Antibody substitutions against an Oscillospiraceae phosphoesterase

Target phosphoesterase: MRIVVISDTHGNSYALESVIMRNTDADWIIHLGDGERELDNFILSHQRMAPKIIHVAGNCDFDSLSDDYFVLPLIGHKLLATHGHLYGVGCSLDKLKALAAANECDIILFGHTHERYQSFEDGFYIMNPGSASIPRDGAKPSFGHIDITPEGDVVTNIVNV

Starting antibody Fv, with heavy chain (HC) and light chain (LC) each numbered sequentially: VH: EVQLLESGGGLVQPGGSLRLSCAASGFTFSTYAMSWVRQAPGKGLEWVSSILADEDDTYYADSVKGRFTISRDNSKNTLYLQMNSLRAEDTAVYYCARMNFFSYILYFAMDVWGQGTTVTVSS VL: QAVLTQPASLSASPGASASLTCTLRSGINVVFYQIYWYQQKPGSPPQYLLRYLTDSLKQQGSGVPSRFSGSKDASANAGILLISGLQSEDEADYYCMIWDDNLGVFGGGTKLTVL

Modelled complex:
């Protein structure tokens, strides 16, 4: 099972399209927020991809109909996805870990900071794929992969756009 | 008001052909995926075919594959179903339905349905 | 090939709750499928009720009362439509549906009678 994770595209429709079209064999494509307009336009022009695409509302997605987080069941795991702006992720991951524990999730995805993050801590696999458009950590624009083997192994990678 | 109106049903002999039409109004037809769903007398619903809006990708139930062709004309806001090599088991009310996206769980709900058109295949 | 099984009929009293099941065949797991529910009254076309994947990935159809809700019983490999506070107008046929690789699959339907 492969999950592609993109975040904080901030109007960069070319970066969004490039990432998704390189990964059309993914089981899920998750957008972590701050890119609703360009994602909606992509879906309207690539409707066969629509069943694979899920997203959450970011702080810049005004009047969004999306929720601020969701839980996705996987093979032997549960995934929590959020933009993170409502959970203080600029300061600490404690609120995000508490939300994940309350939902019995062991994989946590967040965005908002425009900074790559990859860790296994407190029993959680945690990733921020960075911004696909305007990173703030001195790195190149990026997105993430999550691979889950049939044996239940979780492998995360952050990849340049 | 969003509306779908099917037409083209009728009585036909086995092996014959019919073309169903579905006239759409009250929404931007060219952006929505569409489906045909049928219901035999006293029976349940059966999905028949779908067509996407962006590349006209088409999907068919195994029971109709190779015999039915779904198509659309966006300039006329019309969905079509060409039915060839008709069989008695194709006798049904045929509904057209609009497929839509909601709340960014991007699976296609059939949120608007027509009133249906009746096809009778009788030997 | 995906197969959905629904009981042919169910009866319940006004004001009670009805739990309509949609069981997936062995070899497919209800946990990974979005379950769609449709209502059909006699002489009318179907009407979209709701879809359910998880409690955080679900959607109510436009104008559908909140007494209609979706859930799953993973141990029974089944989707569930719950109708609480049953009213006489809830008497109808109810269909579950999934998309399996862009191919639509309906259940056989359940006739709900409100007595």
């Amino acid at each position: 099972m492969r999950i592609v994770v993109i975040s904080d595209t901030h109007g960069n429709s070319y970066a969004l399209e490039s990432v998704i079209m390189r990964n059309t064999d993914a089981d899920w494509i998750i957008h972590l927020g701050d890119g609703e307009r360009e994602l909606d336009n992509f879906i309207l022009s690539h409707q066969r991809m629509a069943p694979k695409i899920i997203h959450v509302a970011g702080n810049c997605d005004f009047d969004s109909l999306s929720d601020d987080y969701f839980v996705l069941p996987l093979i032997g795991h549960k995934l929590l996805a959020t933009h993170g702006h409502l959970y203080g992720v600029g300061c600490s991951l404690d609120k995000l870990k508490a939300l994940a524990a309350a939902n019995e999730c062991d994989i946590i995805l967040f965005g908002h900071t425009h900074e790559r993050y990859q860790s296994f801590e407190d029993g959680f696999y945690i990733m921020n794929p960075g911004s696909a458009s305007i990173p703030r950590d001195g790195a190149k624009p990026s997105f993430g992969h999550i691979d889950i083997t049939p044996e239940g192994d979780v492998v995360t990678n952050i990849v340049n756009v | 008001e969003v509306q779908l109106l099917e037409s083209g049903g009728g009585l036909v002999q086995p092996g014959g052909s019919l073309r169903l039409s579905c006239a759409a109004s009250g929404f931007t037809f060219s952006t929505y995926a569409m489906s045909w769903v049928r219901q035999a007398p006293g029976k349940g619903l059966e999905w028949v075919s779908s067509i996407l809006a962006d590349e006209d990708d088409t999907y068919y139930a195994d029971s109709v594959k190779g015999r039915f062709t779904i198509s659309r004309d966006n300039s006329k806001n019309t969905l079509y179903l060409q039915m060839n090599s008709l069989r008695a088991e194709d006798t049904a009310v045929y509904y057209c339905a609009r497929m839509n996206f909601f709340s960014y769980i991007l699976y296609f709900a059939m949120d608007v349905w027509g009133q249906g058109t009746t096809v009778t295949v009788s030997s | 090939q995906a197969v959905l099984t629904q009981p042919a009929s169910l009866s319940a009293s006004p004001g009670a709750s009805a739990s309509l099941t949609c069981t997936l065949r062995s070899g497919i797991n209800v946990v990974f499928y979005q379950i769609y529910w449709y209502q059909q009254k006699p002489g009318s076309p179907p009407q979209y009720l709701l879809r359910y994947l998880t409690d955080s990935l679900k959607q109510q159809g436009s104008g559908v009362p909140s007494r209609f809700s979706g859930s799953k019983d993973a141990s029974a490999n089944a989707g569930i439509l719950l109708i609480s506070g049953l009213q006489s107008e809830d008497e109808a046929d109810y269909y579950c549906m999934i998309w399996d690789d862009n191919l639509g699959v309906f259940g056989g339907g359940t006739k709900l009678t409100v007595l």

All structures and binding effects here are inferred by computation, not observed in experiments.

1. HC Y107, in CDR-H3, rests against target P51. Would the HC Y107G mutant be a stronger or a weaker candidate for binding? Stronger, the prediction suggests. Glycine only grazes P51, so added packing does not explain the gain. Removing the ring may relieve crowding, or the more flexible backbone may help the loop settle. The substitution is carried forward.

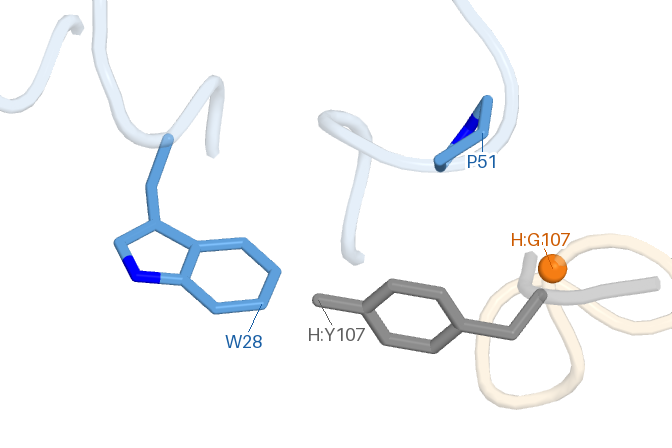
HC Y107G near target W28 and P51, with the old side chain in gray, the new residue in orange and target residues in blue. Only one of the repeated predictions is pictured each time, with dashes for its possible hydrogen bonds; the discussion ignores those that don't recur across predictions.

2. HC A53 makes a backbone hydrogen bond to target Q47, HC F101 lies against target I43, L44 and Q47, and HC Y104 now touches target E36 and H55 and hydrogen-bonds to D40. What verdict describes the predicted binding consequence of HC A53T/F101Y/Y104F? Decline. T53 keeps the Q47 bond, both T53 and Y101 bond to the target L44 backbone, and F104 meets target H55, L65 and S66 without the D40 bond. The new hydrogen bonds may come at a cost in fit, but no single substitution can be blamed. None is kept.

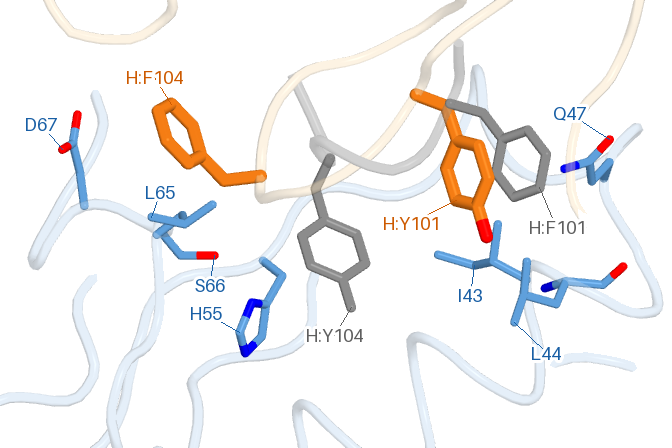
HC F101Y/Y104F with target I43, L44, Q47, H55, L65 and S66.

3. HC A53, in CDR-H2, holds target Q47 through a backbone hydrogen bond. Would HC A53V help or hurt the interaction? It is predicted to hurt badly. The mutant cannot be placed reliably on the target, so its contacts are unknown. Valine and threonine both branch next to the backbone, and their results together suggest too little room here for that shape. Alanine stays.

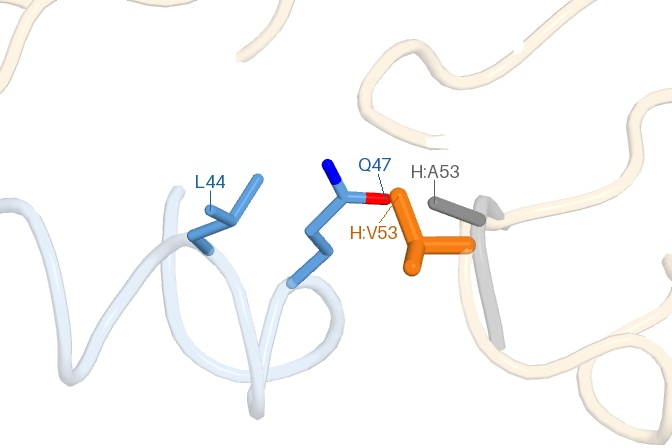
HC A53V with target L44 and Q47.

4. HC F102, in CDR-H3, only brushes target L44. Would HC F102V make a stronger or a weaker candidate? Neither; its predicted binding is about the same. Valine finds no lasting contact, and the ring probably contributes too little in this pose to be missed. The best design so far is unchanged.

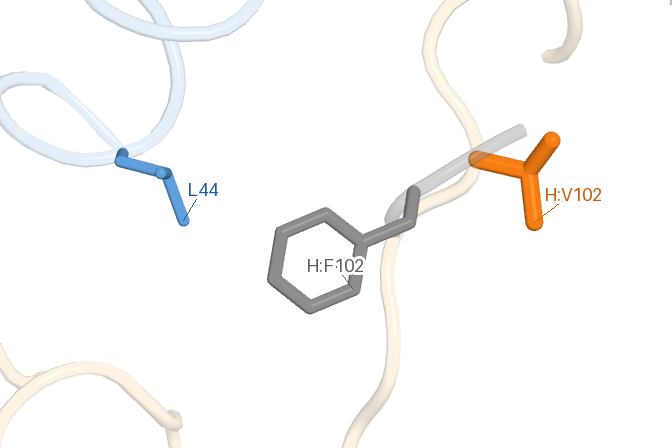
HC F102V with target L44.

5. LC L57, in CDR-L2, sits against I54 and F70 on the target's strands. What is the expected effect of LC L57M on binding? Decline, and a large one. Methionine touches the same two residues, so the contacts leave this unexplained. Its longer, more flexible side chain may fit this hydrophobic patch less snugly than a branched one. The mutant is set aside.

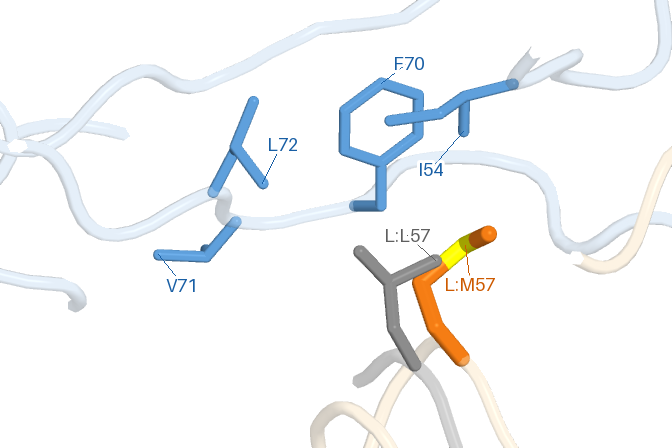
LC L57M with target I54, F70, V71 and L72.

6. HC Y104, in CDR-H3, contacts target E36 and H55 and hydrogen-bonds to D40. Would HC Y104D help or hurt? Neither, really, according to the computation. Aspartate makes only glancing contact with target H55 and S66. Losing the ring and adding a charge with so little effect suggests that the interface depends little on tyrosine in this arrangement of the loop. The substitution is not adopted.

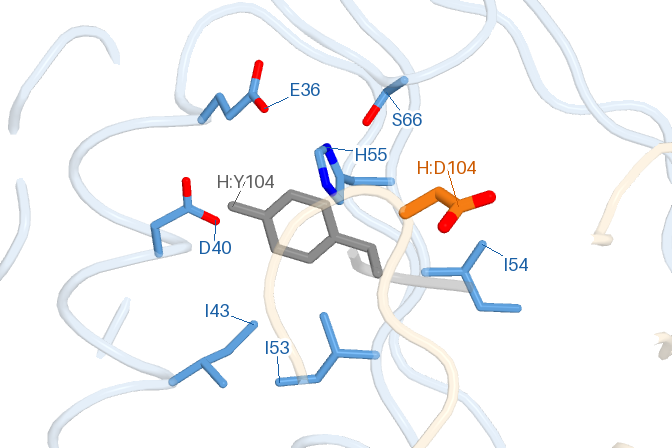
HC Y104D with target E36, D40, H55 and S66 among the surrounding residues.

7. HC Y59, in CDR-H2, just reaches target R48. Would HC Y59W be a stronger or a weaker candidate? Neither; the two are modelled as roughly equivalent. Tryptophan can stack against arginine, but here it forms no stable contact, probably because the position is too peripheral. Tyrosine remains.

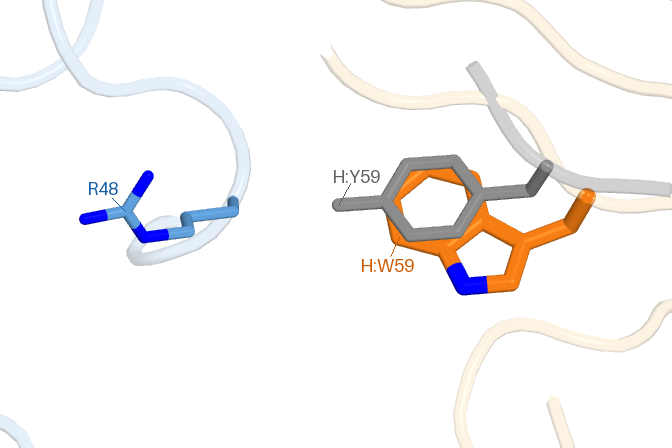
HC Y59W with target R48.

8. HC T28, in CDR-H1, and HC N100 and A109, in CDR-H3, have no consistent contact with the target. Which word sums up the predicted binding change for HC T28D/N100Q/A109S? None. The new residues also stay clear of the target. Elsewhere, HC S103 gains a backbone hydrogen bond to target D40 and contact with H55, perhaps through a small loop shift, but no net benefit follows. These substitutions are left behind.

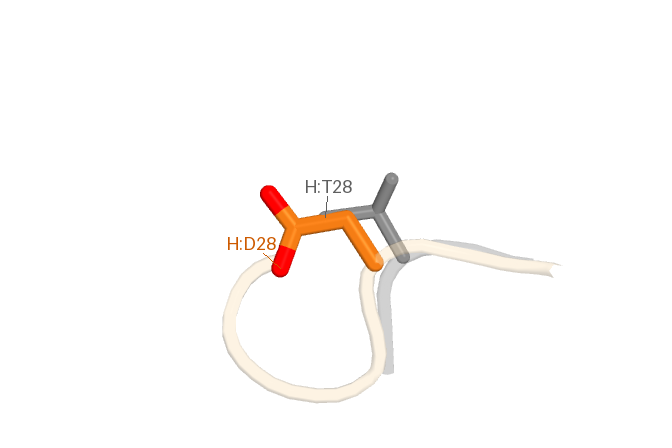
HC T28D, with no target residue close enough to be drawn.

9. LC F32, in CDR-L1, covers target P73, L74 and I75. Would LC F32T help or hurt the interaction? Neither, by prediction. Threonine gives up that hydrophobic patch and only skims target W28, while HC S103 gains a backbone hydrogen bond to target D40. The new bond might offset the lost packing, or the ring may matter less than its contacts imply. Phenylalanine is retained.

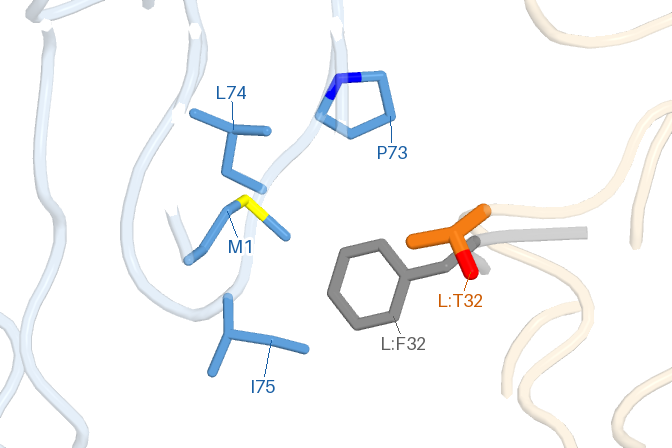
LC F32T with target M1, P73, L74 and I75.

10. HC F102 grazes target L44, LC S56 touches target F70 and hydrogen-bonds to the V71 backbone, and LC L57 rests on target I54 and F70. Would HC F102Y with LC S56T/L57V be a stronger or a weaker candidate? Far stronger, the modelling indicates. LC T56 keeps serine's contacts and adds target Y69, LC V57 retains I54 and F70, and HC Y102 has no settled partner. Elsewhere, HC S103 gains hydrogen bonds to target H55, including one between backbones, and HC G107 pairs its backbone with that of target A50. Compact, branched LC residues may suit the target strand while CDR-H3 seats more closely, though the credit cannot be divided among the substitutions. This becomes the best design so far.

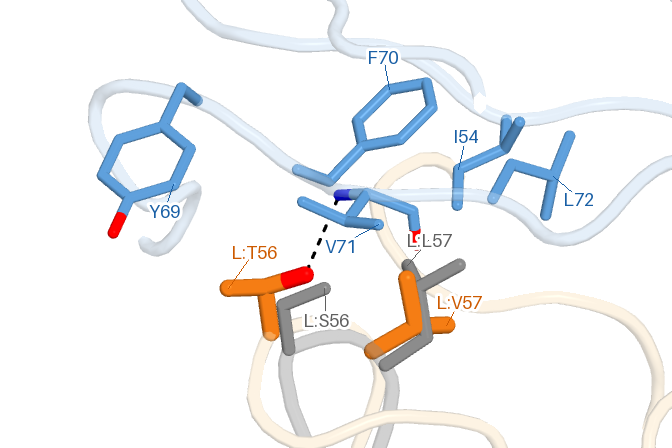
LC S56T/L57V with target I54, Y69, F70, V71 and L72.

11. HC Y104 now lies against the target loop residues L65 and S66. What verdict describes the computed binding consequence of HC Y104L? Decline, by a wide margin. Leucine contacts target H55 instead, and HC S103 loses both its hydrogen bonds to H55 and its contact with target L39. Tyrosine may support the arrangement that allows those bonds. That could explain why aspartate is tolerated in the earlier design, which lacks them, although the replacement and the background both differ. Tyrosine stays.

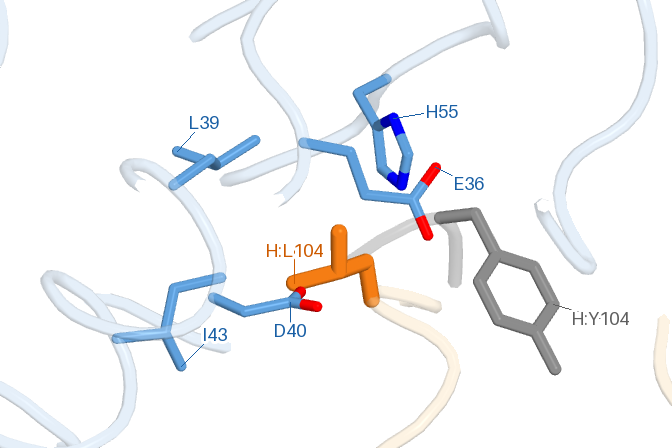
HC Y104L, with the old binder laid onto the new pose, near target E36, L39, D40, I43 and H55.

12. HC S103 touches target L39, hydrogen-bonds to D40 and H55, and pairs with the H55 backbone. Would HC S103E help or hurt? It is expected to hurt severely. Glutamate loses that network and scarcely reaches target L65. LC F32 also lets go of target P73, while LC L53 picks up target W28. A long, negatively charged side chain probably fits poorly in serine's place beside the acidic D40, shifting the whole pose. Serine is kept.

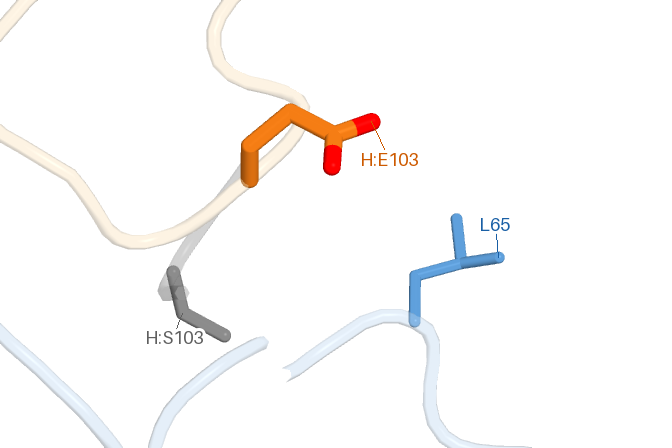
HC S103E, with the old binder laid onto the new pose, near target L65.

13. HC L106, in CDR-H3, leans on target W28, K52 and I54. Would HC L106P be a stronger or a weaker candidate? Stronger, the computation suggests. Proline keeps W28 and I54 and trades K52 for target P51, while HC Y102 gains contact with target L65. The proline ring restricts the backbone, so it may steady a useful loop shape while still offering a nonpolar surface. The substitution is carried forward.

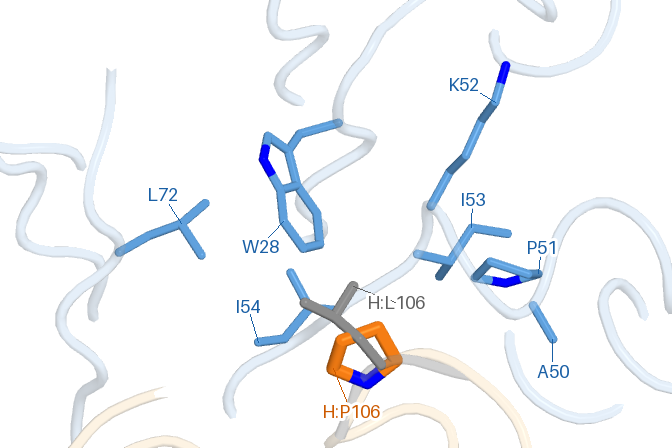
HC L106P with target W28, P51, K52 and I54 among the nearby residues.

14. HC T31, in CDR-H1, touches target L44 and makes a backbone hydrogen bond to Q47. What binding change is predicted for HC T31S? None. Serine keeps the Q47 bond, which needs no particular side chain, but loses the L44 contact. Threonine's extra methyl group appears to add little. The substitution is not taken up.

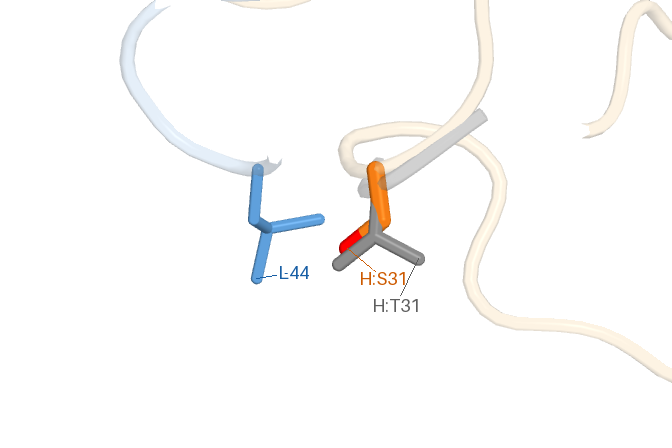
HC T31S with target L44.

The best design overall carries HC F102Y/L106P/Y107G and LC S56T/L57V. It is predicted to be a far better binder than the start, and its interface is modelled with confidence.

Final sequence: VH: EVQLLESGGGLVQPGGSLRLSCAASGFTFSTYAMSWVRQAPGKGLEWVSSILADEDDTYYADSVKGRFTISRDNSKNTLYLQMNSLRAEDTAVYYCARMNFYSYIPGFAMDVWGQGTTVTVSS VL: QAVLTQPASLSASPGASASLTCTLRSGINVVFYQIYWYQQKPGSPPQYLLRYLTDTVKQQGSGVPSRFSGSKDASANAGILLISGLQSEDEADYYCMIWDDNLGVFGGGTKLTVL

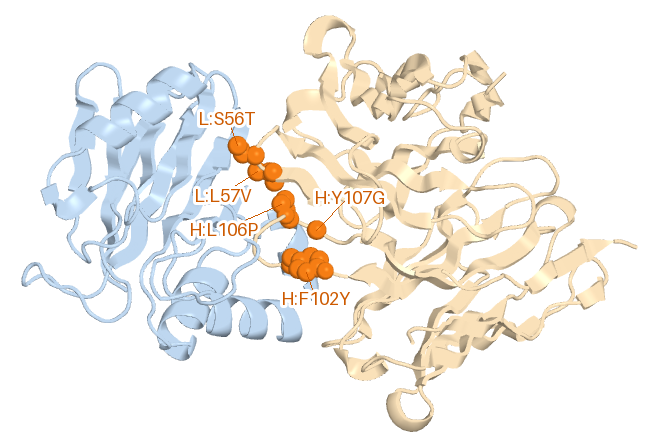
The whole final complex, with the target in pale blue, the binder in pale orange and side chains that differ from the start as orange spheres.

Against this target, the predictions favor a CDR-H3 that brings its backbone close to the surface. That means a small polar serine at HC 103 for target D40 and H55, proline at HC 106 against target W28, P51 and I54, and glycine at HC 107 beside the target A50 backbone. In this arrangement, tyrosine is preferred to leucine at HC 104, next to target L65 and S66.

Around target Q47, the favored design keeps a small alanine at HC 53, with HC T31 and D54 adding hydrogen bonds and the acidic HC E55 forming a salt bridge to target R48. On the target's strands, the hydroxyl-bearing LC T54 and T56 bond to the V71 backbone, and the branched, nonpolar LC V57 meets I54 and F70. The evidence for LC T56 and V57 comes only in combination with HC Y102.

The predictions argue against early branching at HC 53, a long acidic residue at HC 103, a bulky tyrosine at HC 107 and methionine at LC 57. They are largely indifferent to the single substitutions tried at HC 31, 59 and 102 and at LC 32.